# Side-chain swaps in a nanobody against pyrophosphatase

The target was pyrophosphatase: MSEIEDGVAAVSDIYARRFEIERDSGWYLAKLTEELGELTAADLKCAGKGRPNGKSAENLKRALADEAADLFAHLLLFCRDREIDLQEAVRDKWLSYLSAAEQAD

The starting nanobody, numbered sequentially rather than by an antibody scheme, was: QVQLVESGGGMVQPGGSLRLSCAASGFTFKKFDMSWVRRAPGKGPEWVSTIGEGGMSIVYADSVKGRFTISRDNAKNTLYLQMNSLKPEDTALYYCAAMKLSYGEEHWGQGTQVTVSS

This is the structural model for those sequences.
């Protein structure tokens, strides 16, 4: 996980450095909103709500996966900007439920 | 044949306003982040502003904050830059650029000249 986090940050830095873009804390949040919109649009096309205009089901699924990757990468960048340990947060909030559920048996 | 064509440049007095446009064709405009970059005479490129594909992730260089407004119309495949309170140091060739965060695809226009002088 930290290798992916570091790699995503390095790619984002390459992007910003190419044009000397000044990313502020609001930029990370706004990018999350934009990428969620793109994921939604891709999912609707896979569910047949849009007309794929010659695209195969495999190509539509690949596009959906690409948008999911974009959203995940921007979540990692947001957490890095806000100094959130995402793995710890998921472990404490979600994975502790698995231990409680297993003990109920 | 990707094309980005800038327009709206010209000569203006200090304190004046101009609105630049960039018409895009040959690619899926709404999927790209769009930037304005300027090059003053004898200088290297200077980034001005970037607007994300959804029109929500907007950032400006400090030198233009409060004076310039970037916008886009995805239905018309057009990027805009409203430039107010122009200064002589804003004199430059202004380029429109399209880029995707997932690297390897980037497109540039030829630029439109903005000259601010009395």
């Amino acid at each position: 996980m930290s290798e992916i986090e570091d790699g995503v940050a390095a790619v984002s830095d390459i992007y910003a450095r190419r044009f000397e873009i000044e990313r502020d804390s609001g930029w990370y949040l706004a990018k999350l909103t934009e990428e969620l919109g793109e994921l939604t649009a891709a999912d609707l096309k896979c569910a047949g709500k849009g007309r794929p205009n010659g695209k195969s089901a495999e190509n539509l699924k690949r596009a959906l996966a690409d948008e999911a990757a974009d959203l995940f990468a921007h979540l990692l960048l947001f957490c890095r900007d806000r100094e959130i340990d995402l793995q710890e947060a998921v472990r404490d909030k979600w994975l502790s439920y698995l231990s409680a559920a297993e003990q109920a048996d | 044949q990707v094309q980005l064509v800038e327009s709206g440049g010209g000569m203006v007095q200090p304190g004046g306003s101009l609105r630049l446009s960039c018409a895009a064709s040959g690619f899926t405009f709404k999927k790209f982040d769009m930037s304005w970059v300027r090059r003053a005479p004898g200088k290297g490129p200077e980034w001005v502003s970037t607007i994300g594909e959804g029109g929500m992730s907007i950032v400006y260089a400090d030198s233009v904050k409060g004076r310039f407004t970037i916008s886009r119309d995805n239905a018309k495949n057009t990027l805009y830059l409203q430039m107010n309170s122009l200064k002589p140091e804003d004199t430059a060739l202004y380029y429109c650029a399209a880029m995707k965060l997932s690297y390897g695809e980037e497109h540039w226009g030829q630029g439109t000249q903005v000259t601010v002088s009395s």

Every structure and outcome below was predicted by computer, and none was measured.

## Round 1: Glu53→Gln

Glu53→Gln, in the nanobody's CDR2 loop, was predicted to boost binding. The glutamate had placed its negative charge near the target's Glu35 and Glu38. Glutamine still rested against Glu38 and added a hydrogen bond to Glu35, probably turning repulsion into attraction. This variant became the current lead.

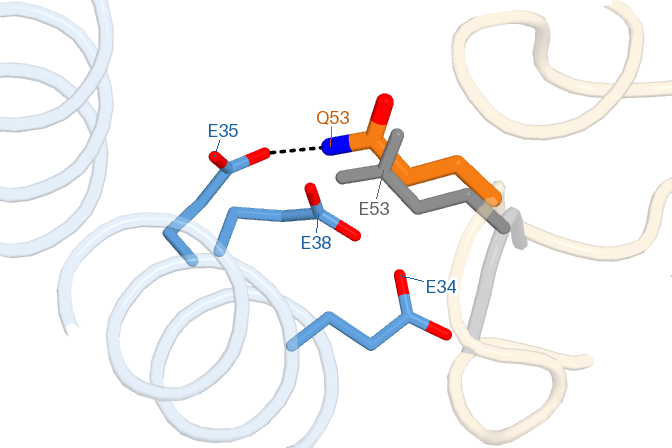
Glu53→Gln beside target Glu34, Glu35 and Glu38, with the old side chain gray, the new one orange and target residues blue. Here and below, any dashes link polar atoms that lie close in one sampled model; the description keeps to bonds found in a majority of the models.

## Round 2: Leu101→Glu

Leu101→Glu, in CDR3, ranked better and was kept. Leucine had touched target Val11 and Tyr15. Glutamate retained Tyr15, reached Trp27, hydrogen-bonded to His74 and formed a salt bridge with target Lys31, while the backbone of binder Gly54 gained a hydrogen bond to target Glu34. These gains apparently outweighed having the target's acidic Glu35 nearby.

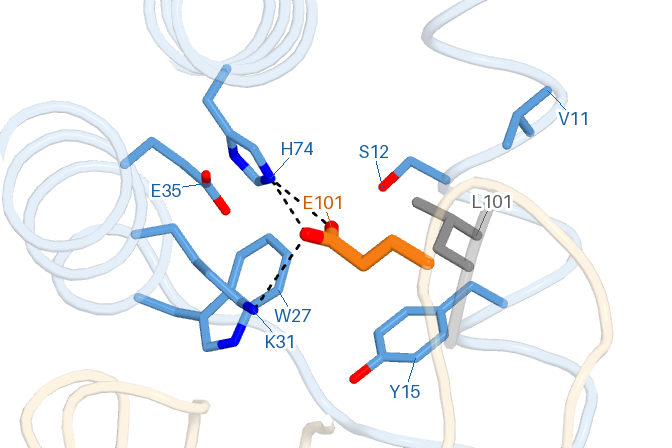
Leu101→Glu among target Val11, Tyr15, Trp27, Lys31, Glu35 and His74.

## Round 3: Glu106→Asp

The predicted effect of Glu106→Asp in CDR3 was strongly negative. Glutamate had formed a salt bridge with target Arg18. Aspartate carries the same charge on a shorter arm and may have fallen short, though the variant could not be placed reliably on the target.

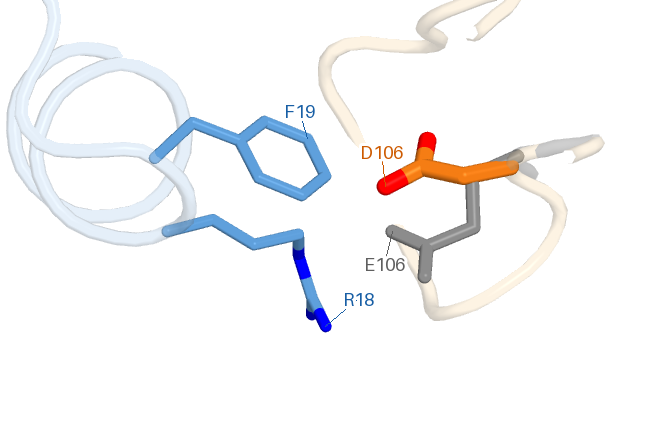
Glu106→Asp, overlaid on the earlier design's pose, near target Arg18 and Phe19.

## Round 4: Ser102→Leu

Ser102→Leu, in CDR3, was superior by the score and joined the current lead. Both side chains only grazed target Val11, so local contacts did not explain the gain. Binder Glu106 newly settled against target Phe19, which may point to an indirect effect on the loop.

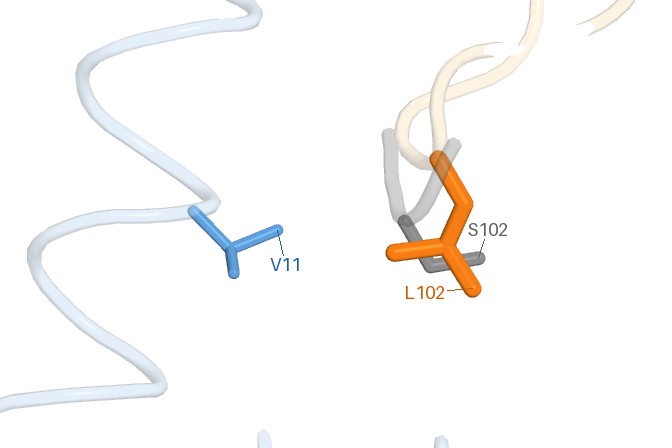
Ser102→Leu next to target Val11.

## Round 5: Ser57→Trp

Ser57→Trp, in CDR2, ranked far worse than the current lead. Serine had nestled against target Ala30 and Lys31, hydrogen-bonding to Glu34 through both backbone and side chain. Tryptophan instead met target Ile21, Trp27 and Asp24, and the binder's own Lys31 lost its salt bridge to target Glu38. The ring was probably too large for serine's niche.

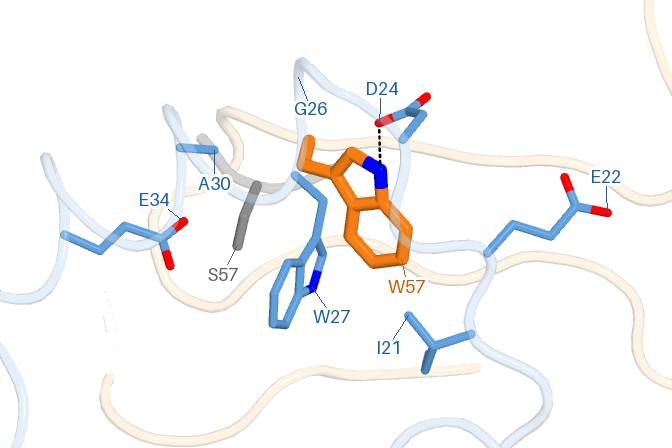
Ser57→Trp with target Ile21, Asp24, Trp27, Ala30 and Glu34.

## Round 6: Ser57→Gln

Ser57→Gln was predicted to diminish binding sharply. No trustworthy arrangement of the complex emerged. Glutamine can form hydrogen bonds, but its length may have prevented it from copying serine's close grip on target Glu34.

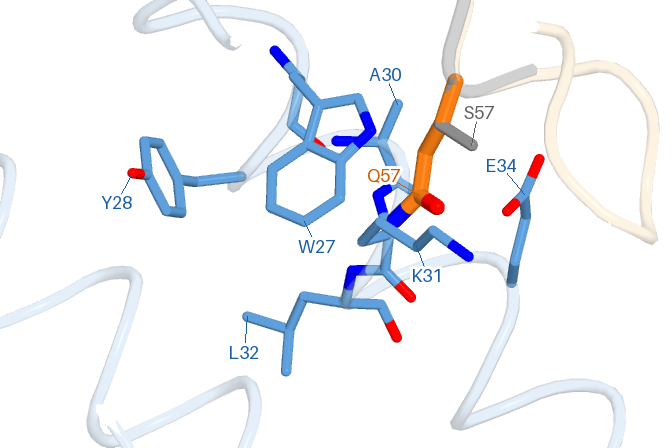
Ser57→Gln, overlaid on the earlier design's pose, near target Trp27, Ala30, Lys31 and Glu34.

## Round 7: Glu101→Gly

Glu101→Gly was far inferior by the score. Removing the side chain erased its salt bridge to target Lys31, hydrogen bond to His74 and contact with Tyr15. A new backbone hydrogen bond to target Arg18, and extra packing elsewhere on Arg18 and Phe19, apparently could not compensate.

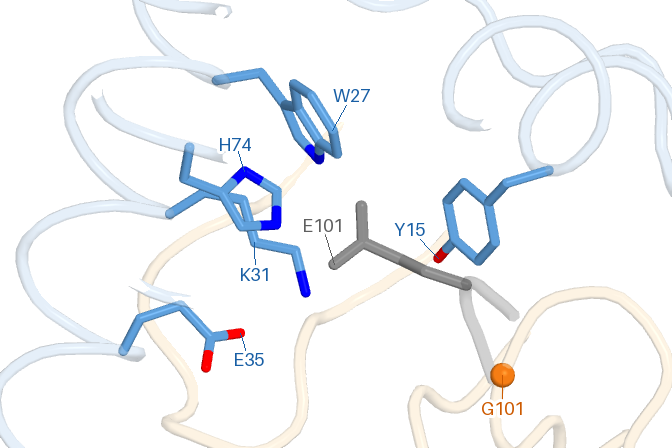
Glu101→Gly with target Tyr15, Trp27, Lys31, Glu35 and His74.

## Round 8: Asp33→Tyr

Asp33→Tyr, in CDR1, had a large negative predicted effect. Aspartate had hydrogen-bonded to target Tyr15 and paired with the charge of target Lys31. The variant's position was too uncertain to interpret, but a bulky, neutral ring would be expected to forfeit that salt bridge.

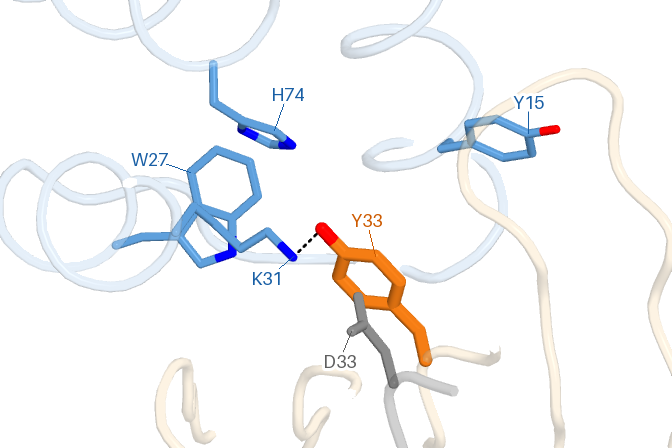
Asp33→Tyr among target Tyr15, Trp27, Lys31 and His74.

## Round 9: Val59→Ile

With Val59→Ile in CDR2, the design ranked worse. Isoleucine kept valine's contact with target Trp27 and added Ile21, but binder Trp47 lost touch with target Glu20, as did binder Glu106 with target Phe19. One extra carbon may have nudged the rest of the interface.

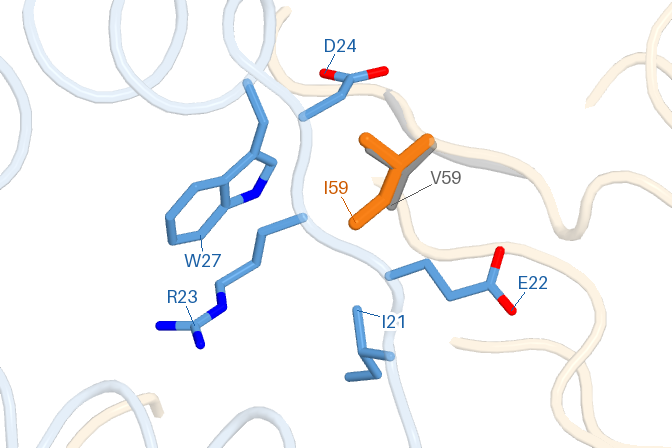
Val59→Ile beside target Ile21, Asp24 and Trp27.

## Round 10: Glu106→Arg

Glu106→Arg was predicted to diminish binding greatly. Arginine still leaned on target Phe19, but the salt bridge to Arg18 vanished, and binder Met99 lost contact with target Tyr15. Together with the aspartate result, this suggested that the position needed both negative charge and reach.

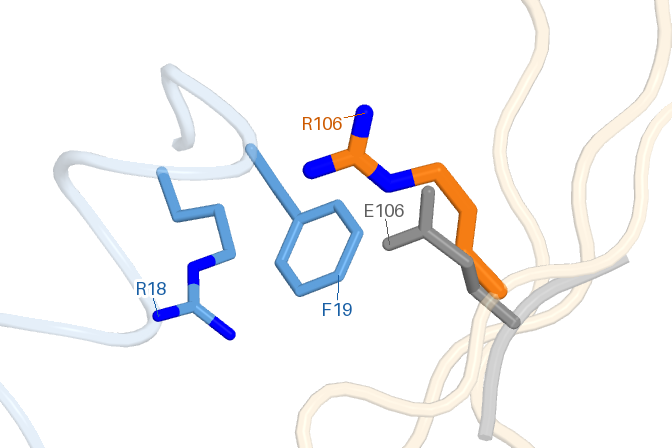
Glu106→Arg near target Arg18 and Phe19.

## Round 11: Val59→Lys

By the score, Val59→Lys was markedly inferior. Lysine stayed against target Trp27 and gained a salt bridge to Asp24, yet binder Trp47 came off the target loop at Glu20, Ile21 and Glu22. The new charge pair seemed a poor trade for that packing.

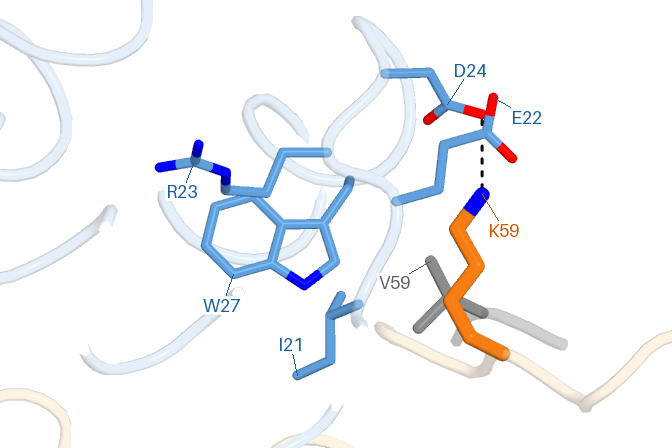
Val59→Lys with target Ile21, Glu22, Arg23, Asp24 and Trp27.

## Round 12: Asp33→Asn

Asp33→Asn ranked far worse and yielded no dependable model of the complex. Asparagine has nearly aspartate's shape but no charge, so the missing salt bridge to target Lys31 was a plausible cause, one that also fitted the tyrosine result.

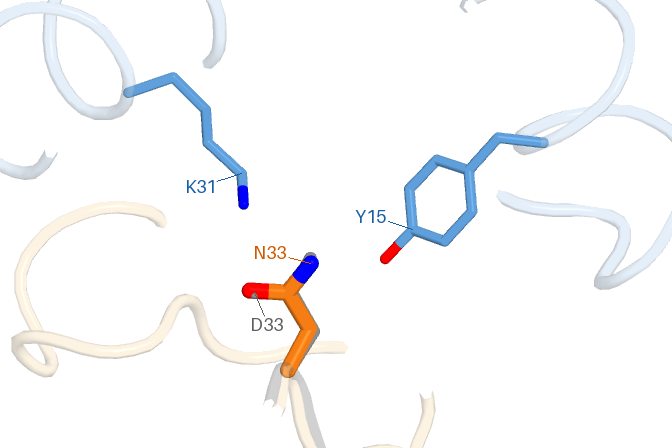
Asp33→Asn, overlaid on the earlier design's pose, beside target Tyr15 and Lys31.

## Round 13: Thr50→Ile

For Thr50→Ile, in CDR2, the predicted effect was strongly negative. Isoleucine preserved threonine's contact with target Ile21 and added Phe19. Elsewhere, binder Tyr103 reached target Ile14, while target Glu22 parted from binder Trp47 and from the like-charged binder Asp62. These mixed changes did not account for so large a drop.

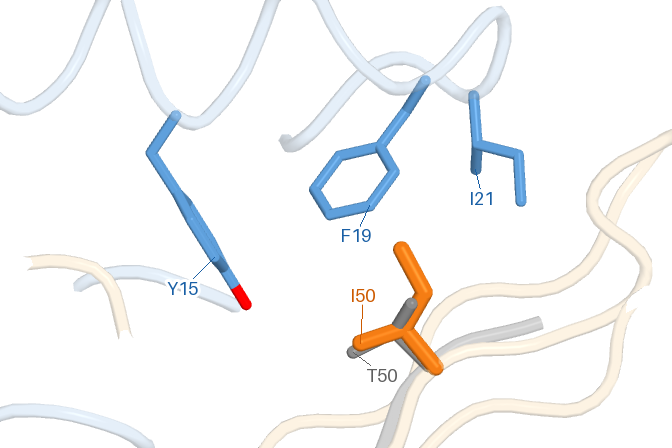
Thr50→Ile among target Tyr15, Phe19 and Ile21.

## Round 14: Gly52→Ala

Gly52→Ala, in CDR2, was predicted to diminish binding substantially. Glycine had only brushed target Lys31 and Glu34, whereas alanine pressed against Trp27. Binder Gly55 and Ser57 each lost a hydrogen bond to target Glu34, suggesting that even a methyl group displaced the loop.

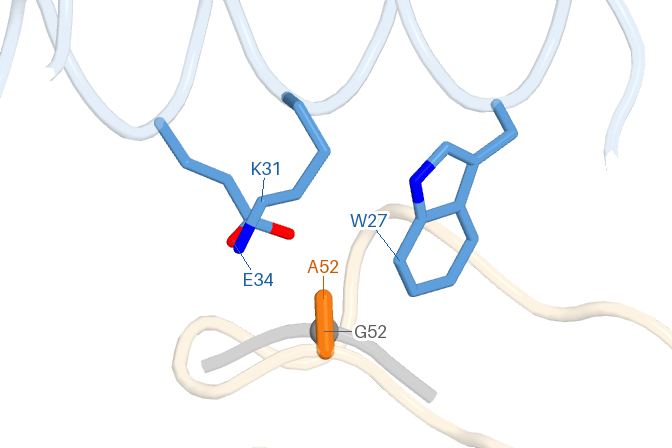
Gly52→Ala near target Trp27, Lys31 and Glu34.

## Round 15: Tyr103→Arg

The CDR3 swap Tyr103→Arg proved far inferior by the score. Tyrosine had lain against target Arg18, while arginine made only glancing contact with target Asp66. A positive side chain was probably a poor substitute for an aromatic ring beside the positive Arg18.

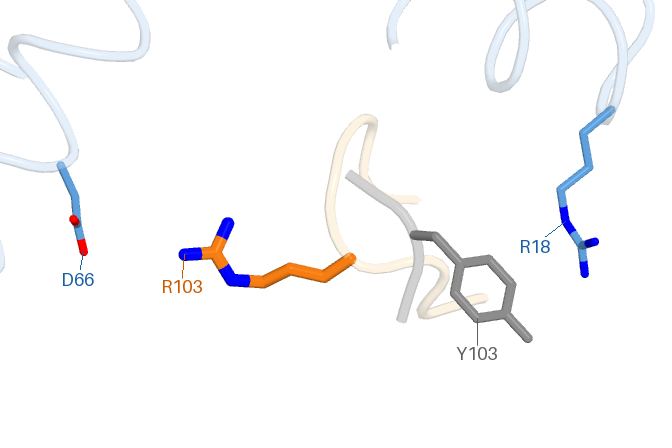
Tyr103→Arg with target Arg18 and Asp66.

## Round 16: Ser57→Thr

Ser57→Thr ranked far worse, and the prediction did not settle on a credible placement. Threonine retains a hydroxyl like the one serine offered target Glu34, but adds a methyl group. As with tryptophan and glutamine, crowding against the target helix was a likely explanation.

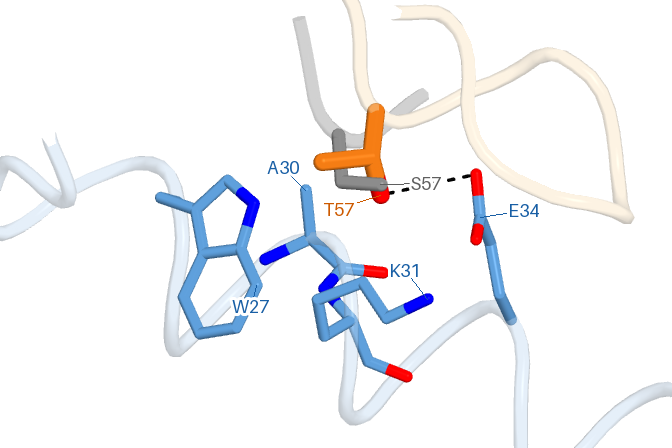
Ser57→Thr, overlaid on the earlier design's pose, near target Trp27, Ala30, Lys31 and Glu34.

## The final design: Glu53→Gln + Leu101→Glu + Ser102→Leu

The best design carried Glu53→Gln + Leu101→Glu + Ser102→Leu. It ranked far better than the start, and its interface was predicted with moderate confidence.

Its sequence was: QVQLVESGGGMVQPGGSLRLSCAASGFTFKKFDMSWVRRAPGKGPEWVSTIGQGGMSIVYADSVKGRFTISRDNAKNTLYLQMNSLKPEDTALYYCAAMKELYGEEHWGQGTQVTVSS

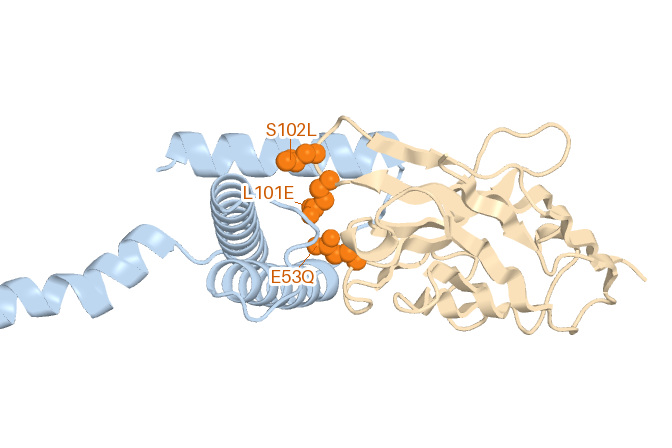
The whole final complex, with the target pale blue, the binder pale orange and the side chains that differ from the start as orange spheres.

## What this target wants from a binder

The predictions favored charges matched to their surroundings: binder Asp33 and Glu101 paired with target Lys31, and binder Glu106 with target Arg18. Facing the target's acidic Glu35 and Glu38, neutral glutamine was preferred at position 53.

They also favored a compact CDR2, with Gly52 and Ser57 apparently letting the loop hydrogen-bond closely to target Glu34. Binder Trp47, Thr50, Val59, Met99 and Tyr103 supplied packing across target Tyr15, Arg18, Phe19, Ile21 and Trp27. Leucine outranked serine at binder position 102, for unclear reasons.

The changes to avoid in the binder, by these predictions, were extra bulk at 50, 52, 57 or 59, loss of the acid at 33 or 101, a shorter or positive side chain at 106, and arginine in place of the ring at 103. Several swaps that made new contacts still ranked worse, so each gain is best weighed against what the rest of the interface loses.